Researcher: The target is an ABM domain-containing protein from Rhodospirillales.

Target sequence: MVTEFADILVKPGMEQDFIAGAQKSKPLFLASKGCHGMSVQRLVEEPTRFVLLVQWESVAAHEAFRATEAFTQWRANVSACFEKPPQVWHGEVVI

Starting binder: SEEEELMRRWREMQKQMQQMFEEFRRENRGGLSEEELRRAFRRFWYPKQDEFFFEMFREMERRRRQQ

Modelled complex:
Amino acid sequence: MVTEFADILVKPGMEQDFIAGAQKSKPLFLASKGCHGMSVQRLVEEPTRFVLLVQWESVAAHEAFRATEAFTQWRANVSACFEKPPQVWHGEVVI
Amino acid sequence: SEEEELMRRWREMQKQMQQMFEEFRRENRGGLSEEELRRAFRRFWYPKQDEFFFEMFREMERRRRQQ
């Protein structure tokens, strides 16, 4: 199990458009093989910055998702809102 | 459609990354494990995926505005 976390900076004024696009995309993640959960959090300190959190069985499961039509649909739903390319990491629980 | 073009270009990029990883694996003279190879490749090439998609989407938006 790993957590994908993506740092997403949104263009000012497009926060609600991003939230709506992410909400529309949640079923695409949840239907993906090896996905155990998806959520998006808005940074309290920086309201135009969001973190996508996805629970994957493995990094390979996330990489497989990236090769699907569902992934391109997700990115098409939200990419107009991006100020810059997202930065993505994977963490594993150690405690 | 624009979505079909986006999907096609993204798939091509995914193929190119897979080919680069296979070349990276073949050049493994240090005997790194599969996990170590994947970690090294992700560290180097993973951010480039999201940069590619971002730039590809922006290019498509520019074309729409010019039409």
């Amino acid at each position: 199990m790993v957590t994908e976390f993506a740092d997403i900076l949104v263009k000012p004024g497009m926060e609600q458009d991003f939230i709506a696009g992410a909400q529309k995309s949640k079923p695409l993640f949840l239907a993906s093989k090896g996905c155990h959960g998806m959520s998006v959090q808005r940074l309290v300190e920086e309201p135009t910055r969001f973190v996508l959190l996805v629970q994957w069985e493995s990094v390979a499961a996330h990489e497989a998702f990236r090769a699907t039509e569902a992934f391109t649909q997700w990115r098409a739903n939200v990419s107009a809102c991006f100020e810059k390319p997202p930065q993505v990491w994977h963490g594993e629980v150690v405690i | 459609s624009e979505e079909e073009e986006l999907m096609r270009r993204w798939r091509e990029m995914q193929k190119q990354m897979q080919q680069m990883f296979e070349e990276f694996r073949r050049e493994n003279r240090g005997g790194l494990s599969e996990e170590e190879l994947r970690r090294a490749f992700r560290r180097f090439w993973y951010p480039k995926q999201d940069e590619f998609f971002f730039e590809m989407f922006r290019e498509m938006e520019r074309r729409r505005r010019q039409q």

Modeller: Every structure and effect here is a computed prediction, with no binding measurements behind it.

Researcher: Does Asp50Glu/Phe57Ala, in the binder's second helix, lose or gain affinity relative to the starting design?

Modeller: It gains predicted affinity and becomes the current lead. Like the aspartate, Glu50 forms salt bridges with the target's Arg66 and Arg75, but its longer side chain also reaches target Pro86 and Val88. Ala57 keeps contact with target Ser79 and gives up Ala80. The extra reach may help, though this mutant cannot separate the two swaps.

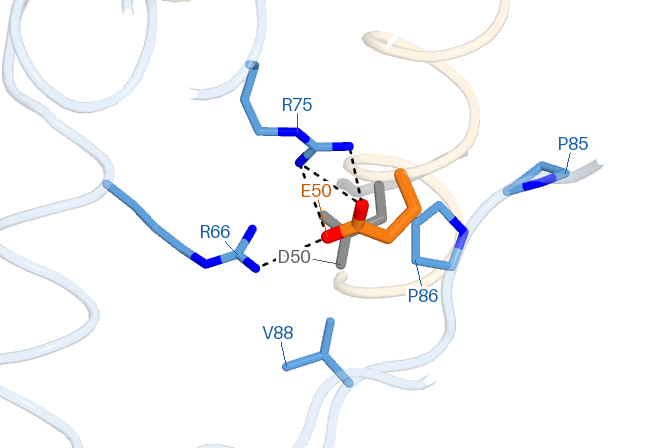
Asp50Glu near target Arg66, Arg75, Pro86 and Val88, with the old side chain gray, the new one orange and target residues blue. These views use one predicted model apiece and draw its polar contacts as dashes; the text counts only contacts that most of the models share.

Researcher: What would you expect from Trp10His/Phe53His, one swap in each helix?

Modeller: Expect weaker binding, so the current lead stays. His10 keeps the tryptophan's hydrogen bond to the backbone of target Arg66, and both histidines still meet target Phe71. Binder Leu6 loses target Thr72. With most contacts surviving, I infer that smaller, more polar rings cover this patch less well.

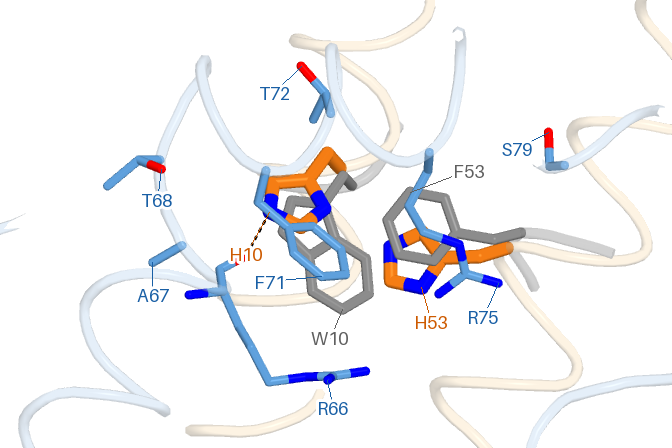
Trp10His/Phe53His near target Arg66, Phe71, Thr72 and Arg75.

Researcher: Does Glu50Trp weaken or strengthen binding?

Modeller: It weakens predicted binding severely, and the binder can no longer be placed reliably. Glu50 pairs with two target arginines, Arg66 and Arg75. A bulky, neutral indole cannot replace those salt bridges and may not fit between them.

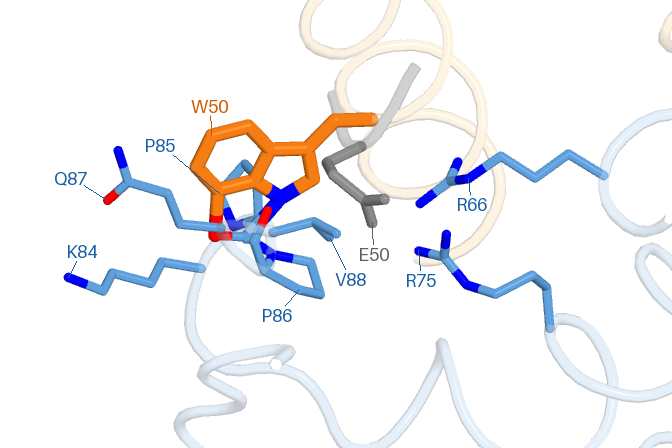
Glu50Trp near target Arg66, Arg75, Pro86 and Val88.

Researcher: Does Glu50Asp reduce affinity?

Modeller: Yes, the predicted reduction is large. Asp50 keeps both salt bridges and even adds a backbone hydrogen bond to target Arg75, but it no longer reaches target Val88. Charge alone seems insufficient: glutamate's extra methylene probably lets it pair with the arginines while lying against nonpolar surface. Glu50 stays.

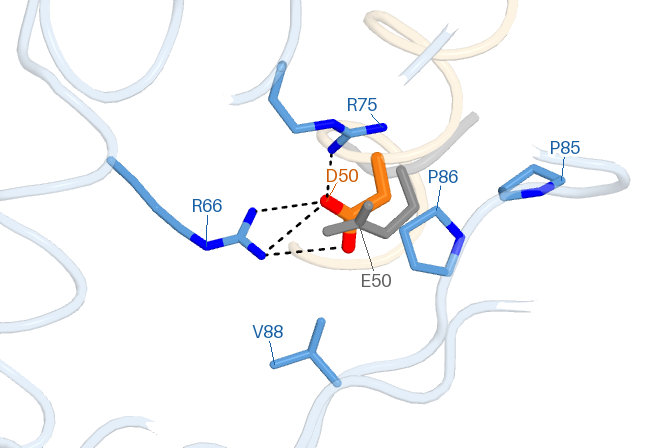
Glu50Asp near target Arg66, Arg75, Pro86 and Val88.

Researcher: Would Pro47Arg, in the second helix, tighten or loosen the grip?

Modeller: Tighten it, by prediction, and this mutant becomes the current lead. Neither residue makes a lasting contact with the target, but the neighbouring binder Tyr46 now rests against target His62 and Arg66. Proline lacks the backbone NH needed for helical hydrogen bonding, so replacing it may let the helix seat Tyr46 better.

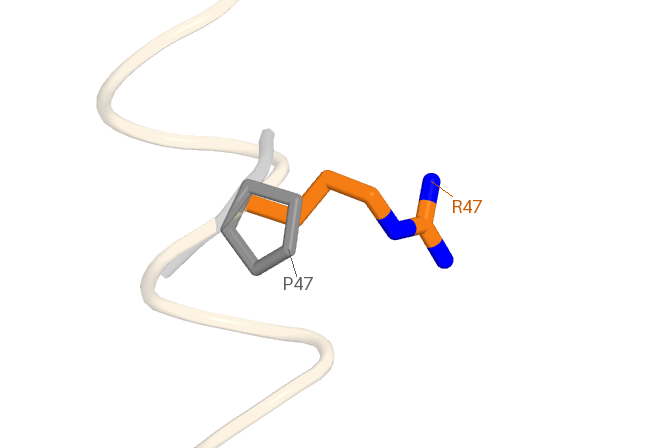
Pro47Arg, with no target residue near enough to draw.

Researcher: Does the Gln49Glu/Glu50Asp mutant lose or gain affinity against the current lead?

Modeller: It loses a great deal of predicted affinity. Binder position 49 trades a hydrogen bond with target Arg66 for a salt bridge, while Asp50 again falls short of target Val88. Shortening Glu50 is already costly alone, so all I can say of Glu49 is that its charge fails to rescue the mutant.

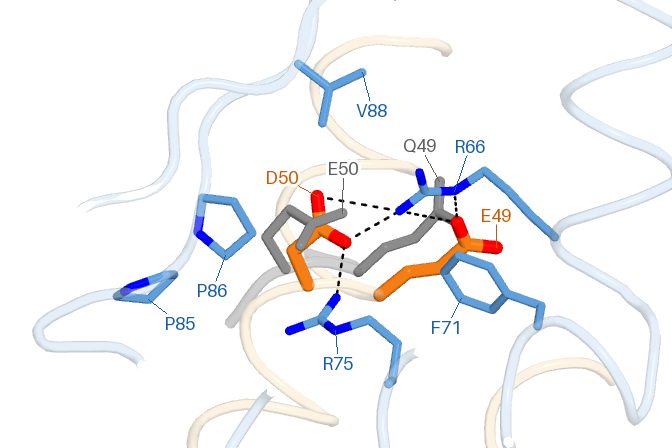
Gln49Glu/Glu50Asp near target Arg66, Arg75 and Val88.

Researcher: What would you expect from Leu6Phe/Phe53Ser?

Modeller: Expect much weaker binding. In the first helix, Leu6 only grazes target Thr72 and Ala76, whereas Phe6 lies against Thr72 and Arg75. Ser53, however, loses the ring's contact with target Phe71 and scarcely reaches Arg75. The salt bridge from binder Arg42 to target Glu63 also goes. I suspect the gap left by Phe53, but neither swap is isolated.

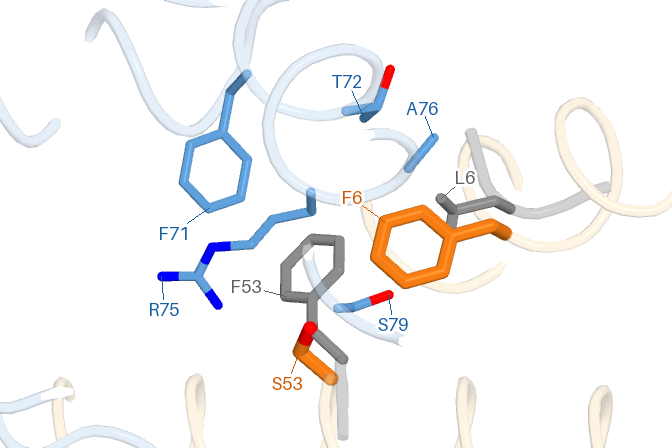
Leu6Phe/Phe53Ser near target Phe71, Thr72, Arg75 and Ala76.

Researcher: Does Glu3Leu/Met7Ile, early in the first helix, weaken or strengthen binding?

Modeller: It strengthens predicted binding, and both swaps join the current lead. Glu3 has no stable partner, while Leu3 settles against target Thr72 and Gln73. Ile7 keeps methionine's contacts with target Glu69 and Thr72 but drops Thr68, and binder Trp10 loses Thr72. Extending nonpolar cover along this target helix plausibly helps, though the credit belongs to the pair.

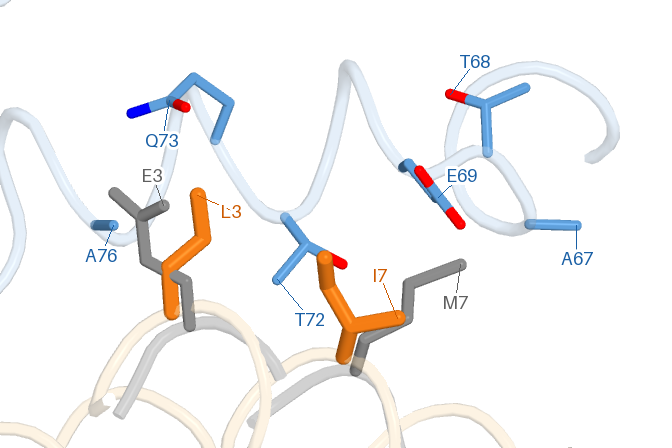
Glu3Leu/Met7Ile near target Glu69, Thr72 and Gln73.

Researcher: Does Gln14Leu/Arg43Gln reduce affinity?

Modeller: No, predicted affinity stays about level, and the current lead is kept. Leu14, in the first helix, touches target Ala67 just as glutamine does. In the second helix, Arg43 has no regular partner, and Gln43 merely brushes target Val88 and Trp89. Both positions seem peripheral enough to accept these swaps.

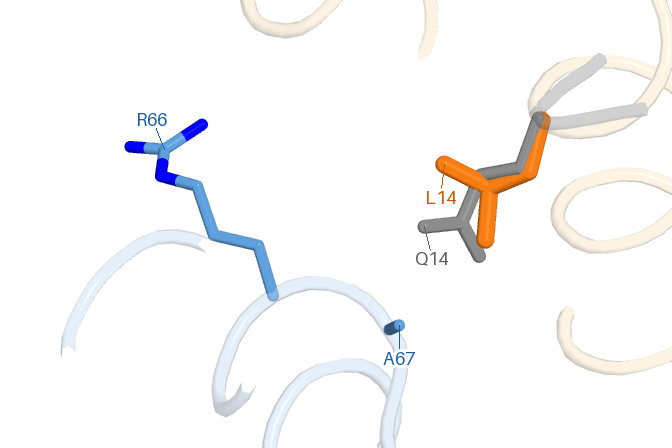
Gln14Leu near target Arg66 and Ala67.

Researcher: Would Trp10His alone tighten or loosen the grip?

Modeller: Loosen it, in the prediction. His10 retains the hydrogen bond to the backbone of target Arg66, adds one to Thr72 and touches Ala67. But it loses target Phe71, and binder Leu3 slips off Thr72. The added polar contact apparently cannot replace tryptophan's broad ring.

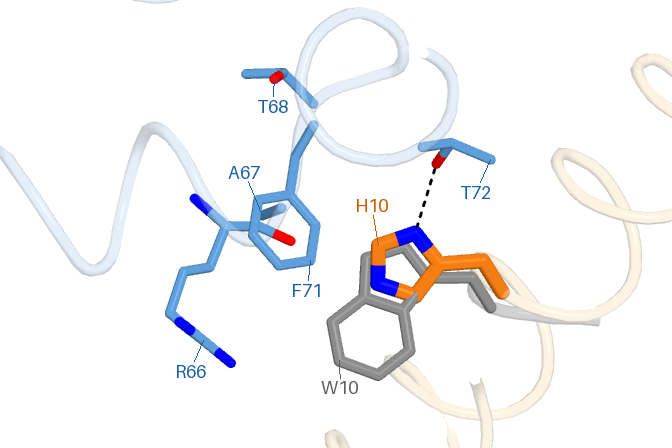
Trp10His near target Arg66, Ala67, Phe71 and Thr72.

Researcher: Does the Arg42Tyr mutant lose or gain affinity?

Modeller: It loses heavily in the prediction. Arg42, in the binder's second helix, forms a salt bridge with target Glu63, which tyrosine hardly reaches. That points to a need for a long, positively charged side chain here.

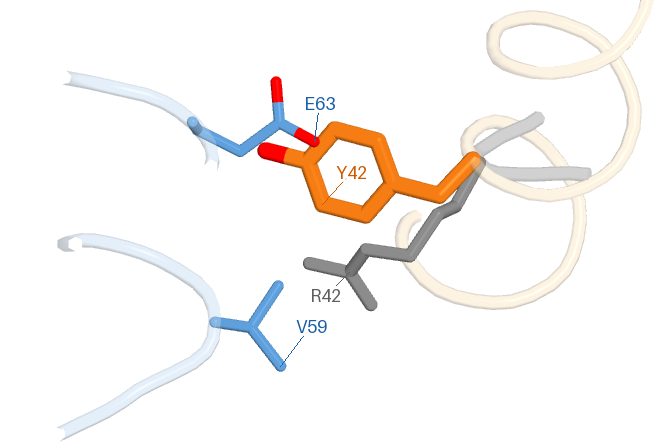
Arg42Tyr near target Val59 and Glu63.

Researcher: What would you expect from Trp10His/Met20Glu, both in the first helix?

Modeller: Expect weaker binding. His10 again hydrogen-bonds to target Thr72 and the Arg66 backbone while losing Phe71. Binder position 20 has no persistent target contact as either residue. The result resembles Trp10His alone, so the histidine probably accounts for it.

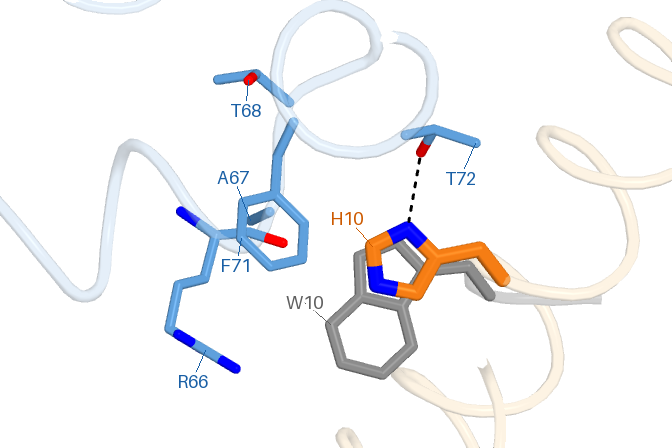
Trp10His near target Arg66, Phe71 and Thr72.

Researcher: Does Gln19Arg weaken or strengthen binding?

Modeller: Neither; predicted binding is about steady, and the swap is not carried forward. This first-helix position makes no sustained target contact before or after, so the new charge presumably has nothing to pair with.

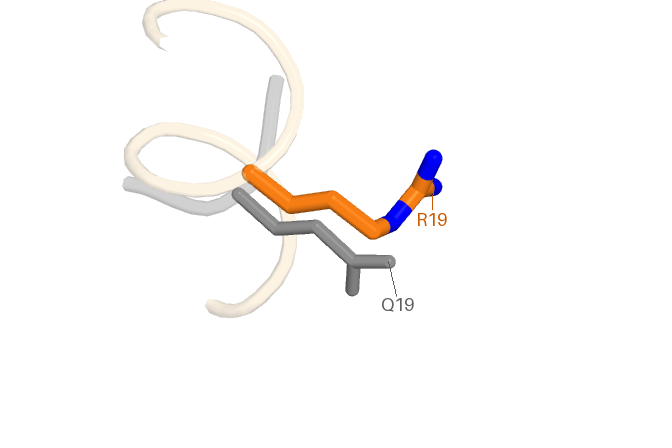
Gln19Arg, with no target residue in drawing range.

Researcher: Does Arg11Ser/Arg42Phe reduce affinity?

Modeller: Yes, predicted affinity falls sharply. Two salt bridges disappear: binder Arg11 with target Glu69, and binder Arg42 with target Glu63. Ser11 finds no partner, and Phe42 leans on target Val59 instead. Since an aromatic ring at 42 is costly by itself, Arg11's share is uncertain.

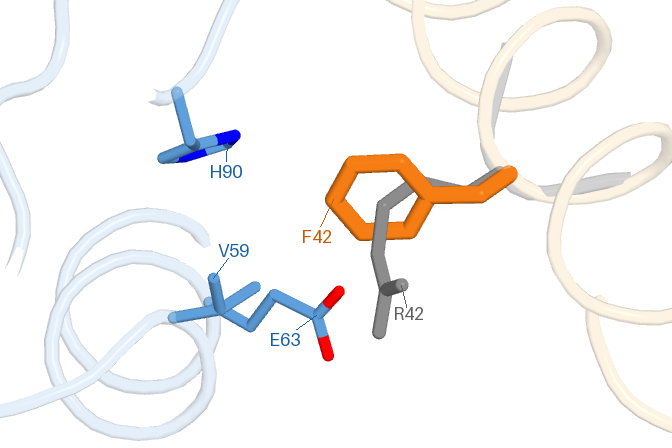
Arg42Phe near target Val59, Glu63 and His90.

Researcher: Would Tyr46Phe/Phe54Leu, both in the second helix, tighten or loosen the grip?

Modeller: Loosen it greatly, by prediction, with no dependable bound arrangement to inspect. In the current lead, Tyr46 nestles among target His62, Arg66, Val88 and His90 and hydrogen-bonds to Glu63. Phe54 covers the target loop from Phe82 to Pro85. The mutant removes a hydroxyl at one site and a ring at the other, and either could matter.

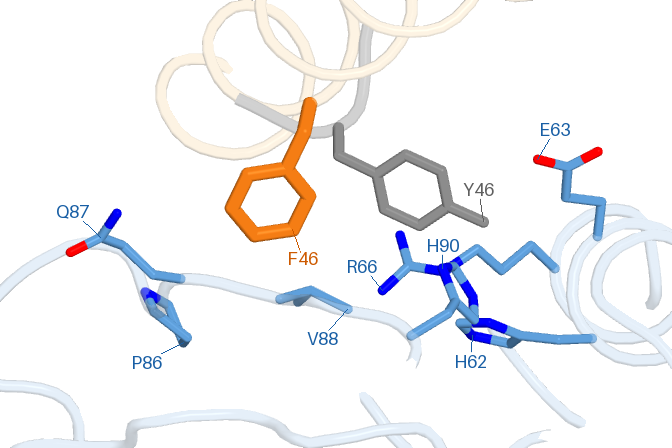
Tyr46Phe laid onto the earlier design's pose, near target His62, Glu63, Arg66, Val88 and His90.

Researcher: Does the Gln49Phe mutant lose or gain affinity?

Modeller: It suffers a large predicted loss, and its position on the target becomes uncertain. Binder Gln49 hydrogen-bonds to target Arg66, which binder Trp10, Tyr46 and Glu50 also engage. Phenylalanine cannot make that bond, and its bulk may disturb this crowded spot.

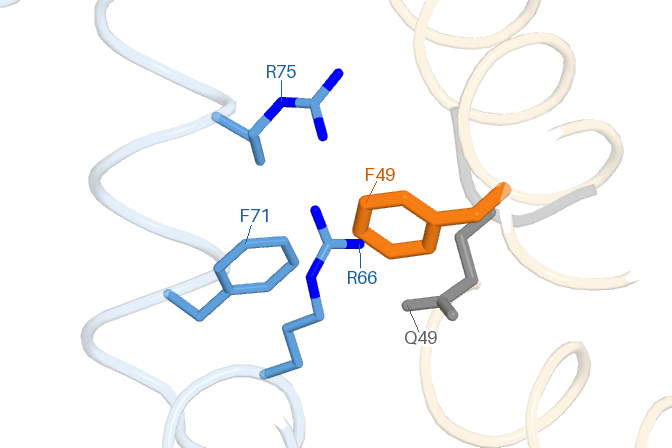
Gln49Phe laid onto the earlier design's pose, near target Arg66, Phe71 and Arg75.

Researcher: What would you expect from Tyr46Asn/Glu51Trp?

Modeller: Expect far weaker binding. Asn46 exchanges all the tyrosine's contacts for a hydrogen bond to the backbone of target Val88. Trp51 only skims target Pro85, which Glu51 rests against. Binder Arg11 and Arg42 lose their salt bridges, and Trp10 loses target Phe71, suggesting that the pair unsettles both helices.

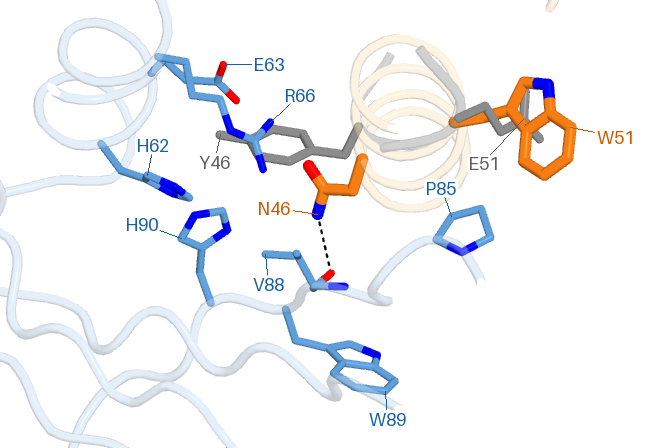
Tyr46Asn/Glu51Trp near target His62, Arg66, Pro85, Val88 and His90.

Researcher: Does Tyr46Leu/Phe54Ile weaken or strengthen binding?

Modeller: It weakens predicted binding drastically, and no trustworthy complex emerges. Both new side chains are hydrophobic, but branched chains may not replace flat rings against target His62 and His90 or the Phe82 to Pro85 loop. Leu46 also cannot hydrogen-bond to target Glu63. Again, the two swaps cannot be disentangled.

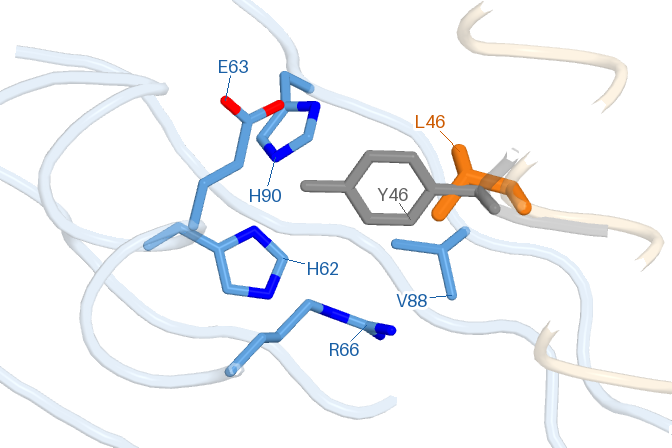
Tyr46Leu laid onto the earlier design's pose, near target His62, Glu63, Arg66, Val88 and His90.

Researcher: Does Ile7Leu/Gln14Asp, in the first helix, reduce affinity?

Modeller: Yes, by a wide predicted margin. Leu7 keeps isoleucine's contacts with target Glu69 and Thr72, but Asp14 loses target Ala67. Binder Trp10 lets go of target Phe71, and the salt bridge from binder Arg11 to Glu69 breaks. Aspartate is short and a poor helix former, so it may shift this helix, though Leu7 could contribute.

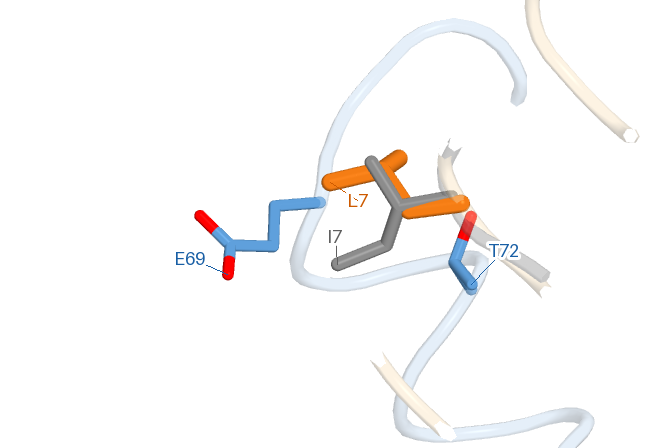
Ile7Leu near target Glu69 and Thr72.

Researcher: Which design is best overall?

Modeller: The one carrying Glu3Leu/Met7Ile/Pro47Arg/Asp50Glu/Phe57Ala. It is predicted to bind far better than the start, with a confidently modelled interface.

Final binder: SELEELIRRWREMQKQMQQMFEEFRRENRGGLSEEELRRAFRRFWYRKQEEFFFEMAREMERRRRQQ

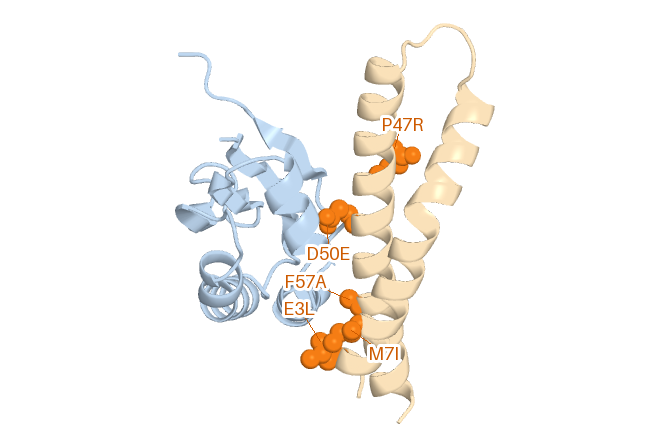
The final complex, with the target pale blue, the binder pale orange and side chains that differ from the start as orange spheres.

Researcher: What does this target want from a binder?

Modeller: The predictions favor a network around target Arg66. Binder position 50 wants glutamate, which bridges Arg66 and Arg75 and reaches Val88. Beside it, they favor a polar Gln49 and a large Trp10 that bonds to the Arg66 backbone and covers Phe71. Binder Arg42 should keep its salt bridge to target Glu63.

They also favor aromatic binder residues: Tyr46 by target His62 and His90, Phe53 by Phe71, and Phe54 on the Phe82 to Pro85 loop. That evidence comes from paired swaps, as does the support for nonpolar Leu3 and Ile7 along target Thr72 and for Arg11 opposite Glu69.

On these predictions, avoid proline at binder position 47, aspartate or tryptophan at 50, histidine at 10, aromatic rings at 42 or 49, and possibly aspartate at 14.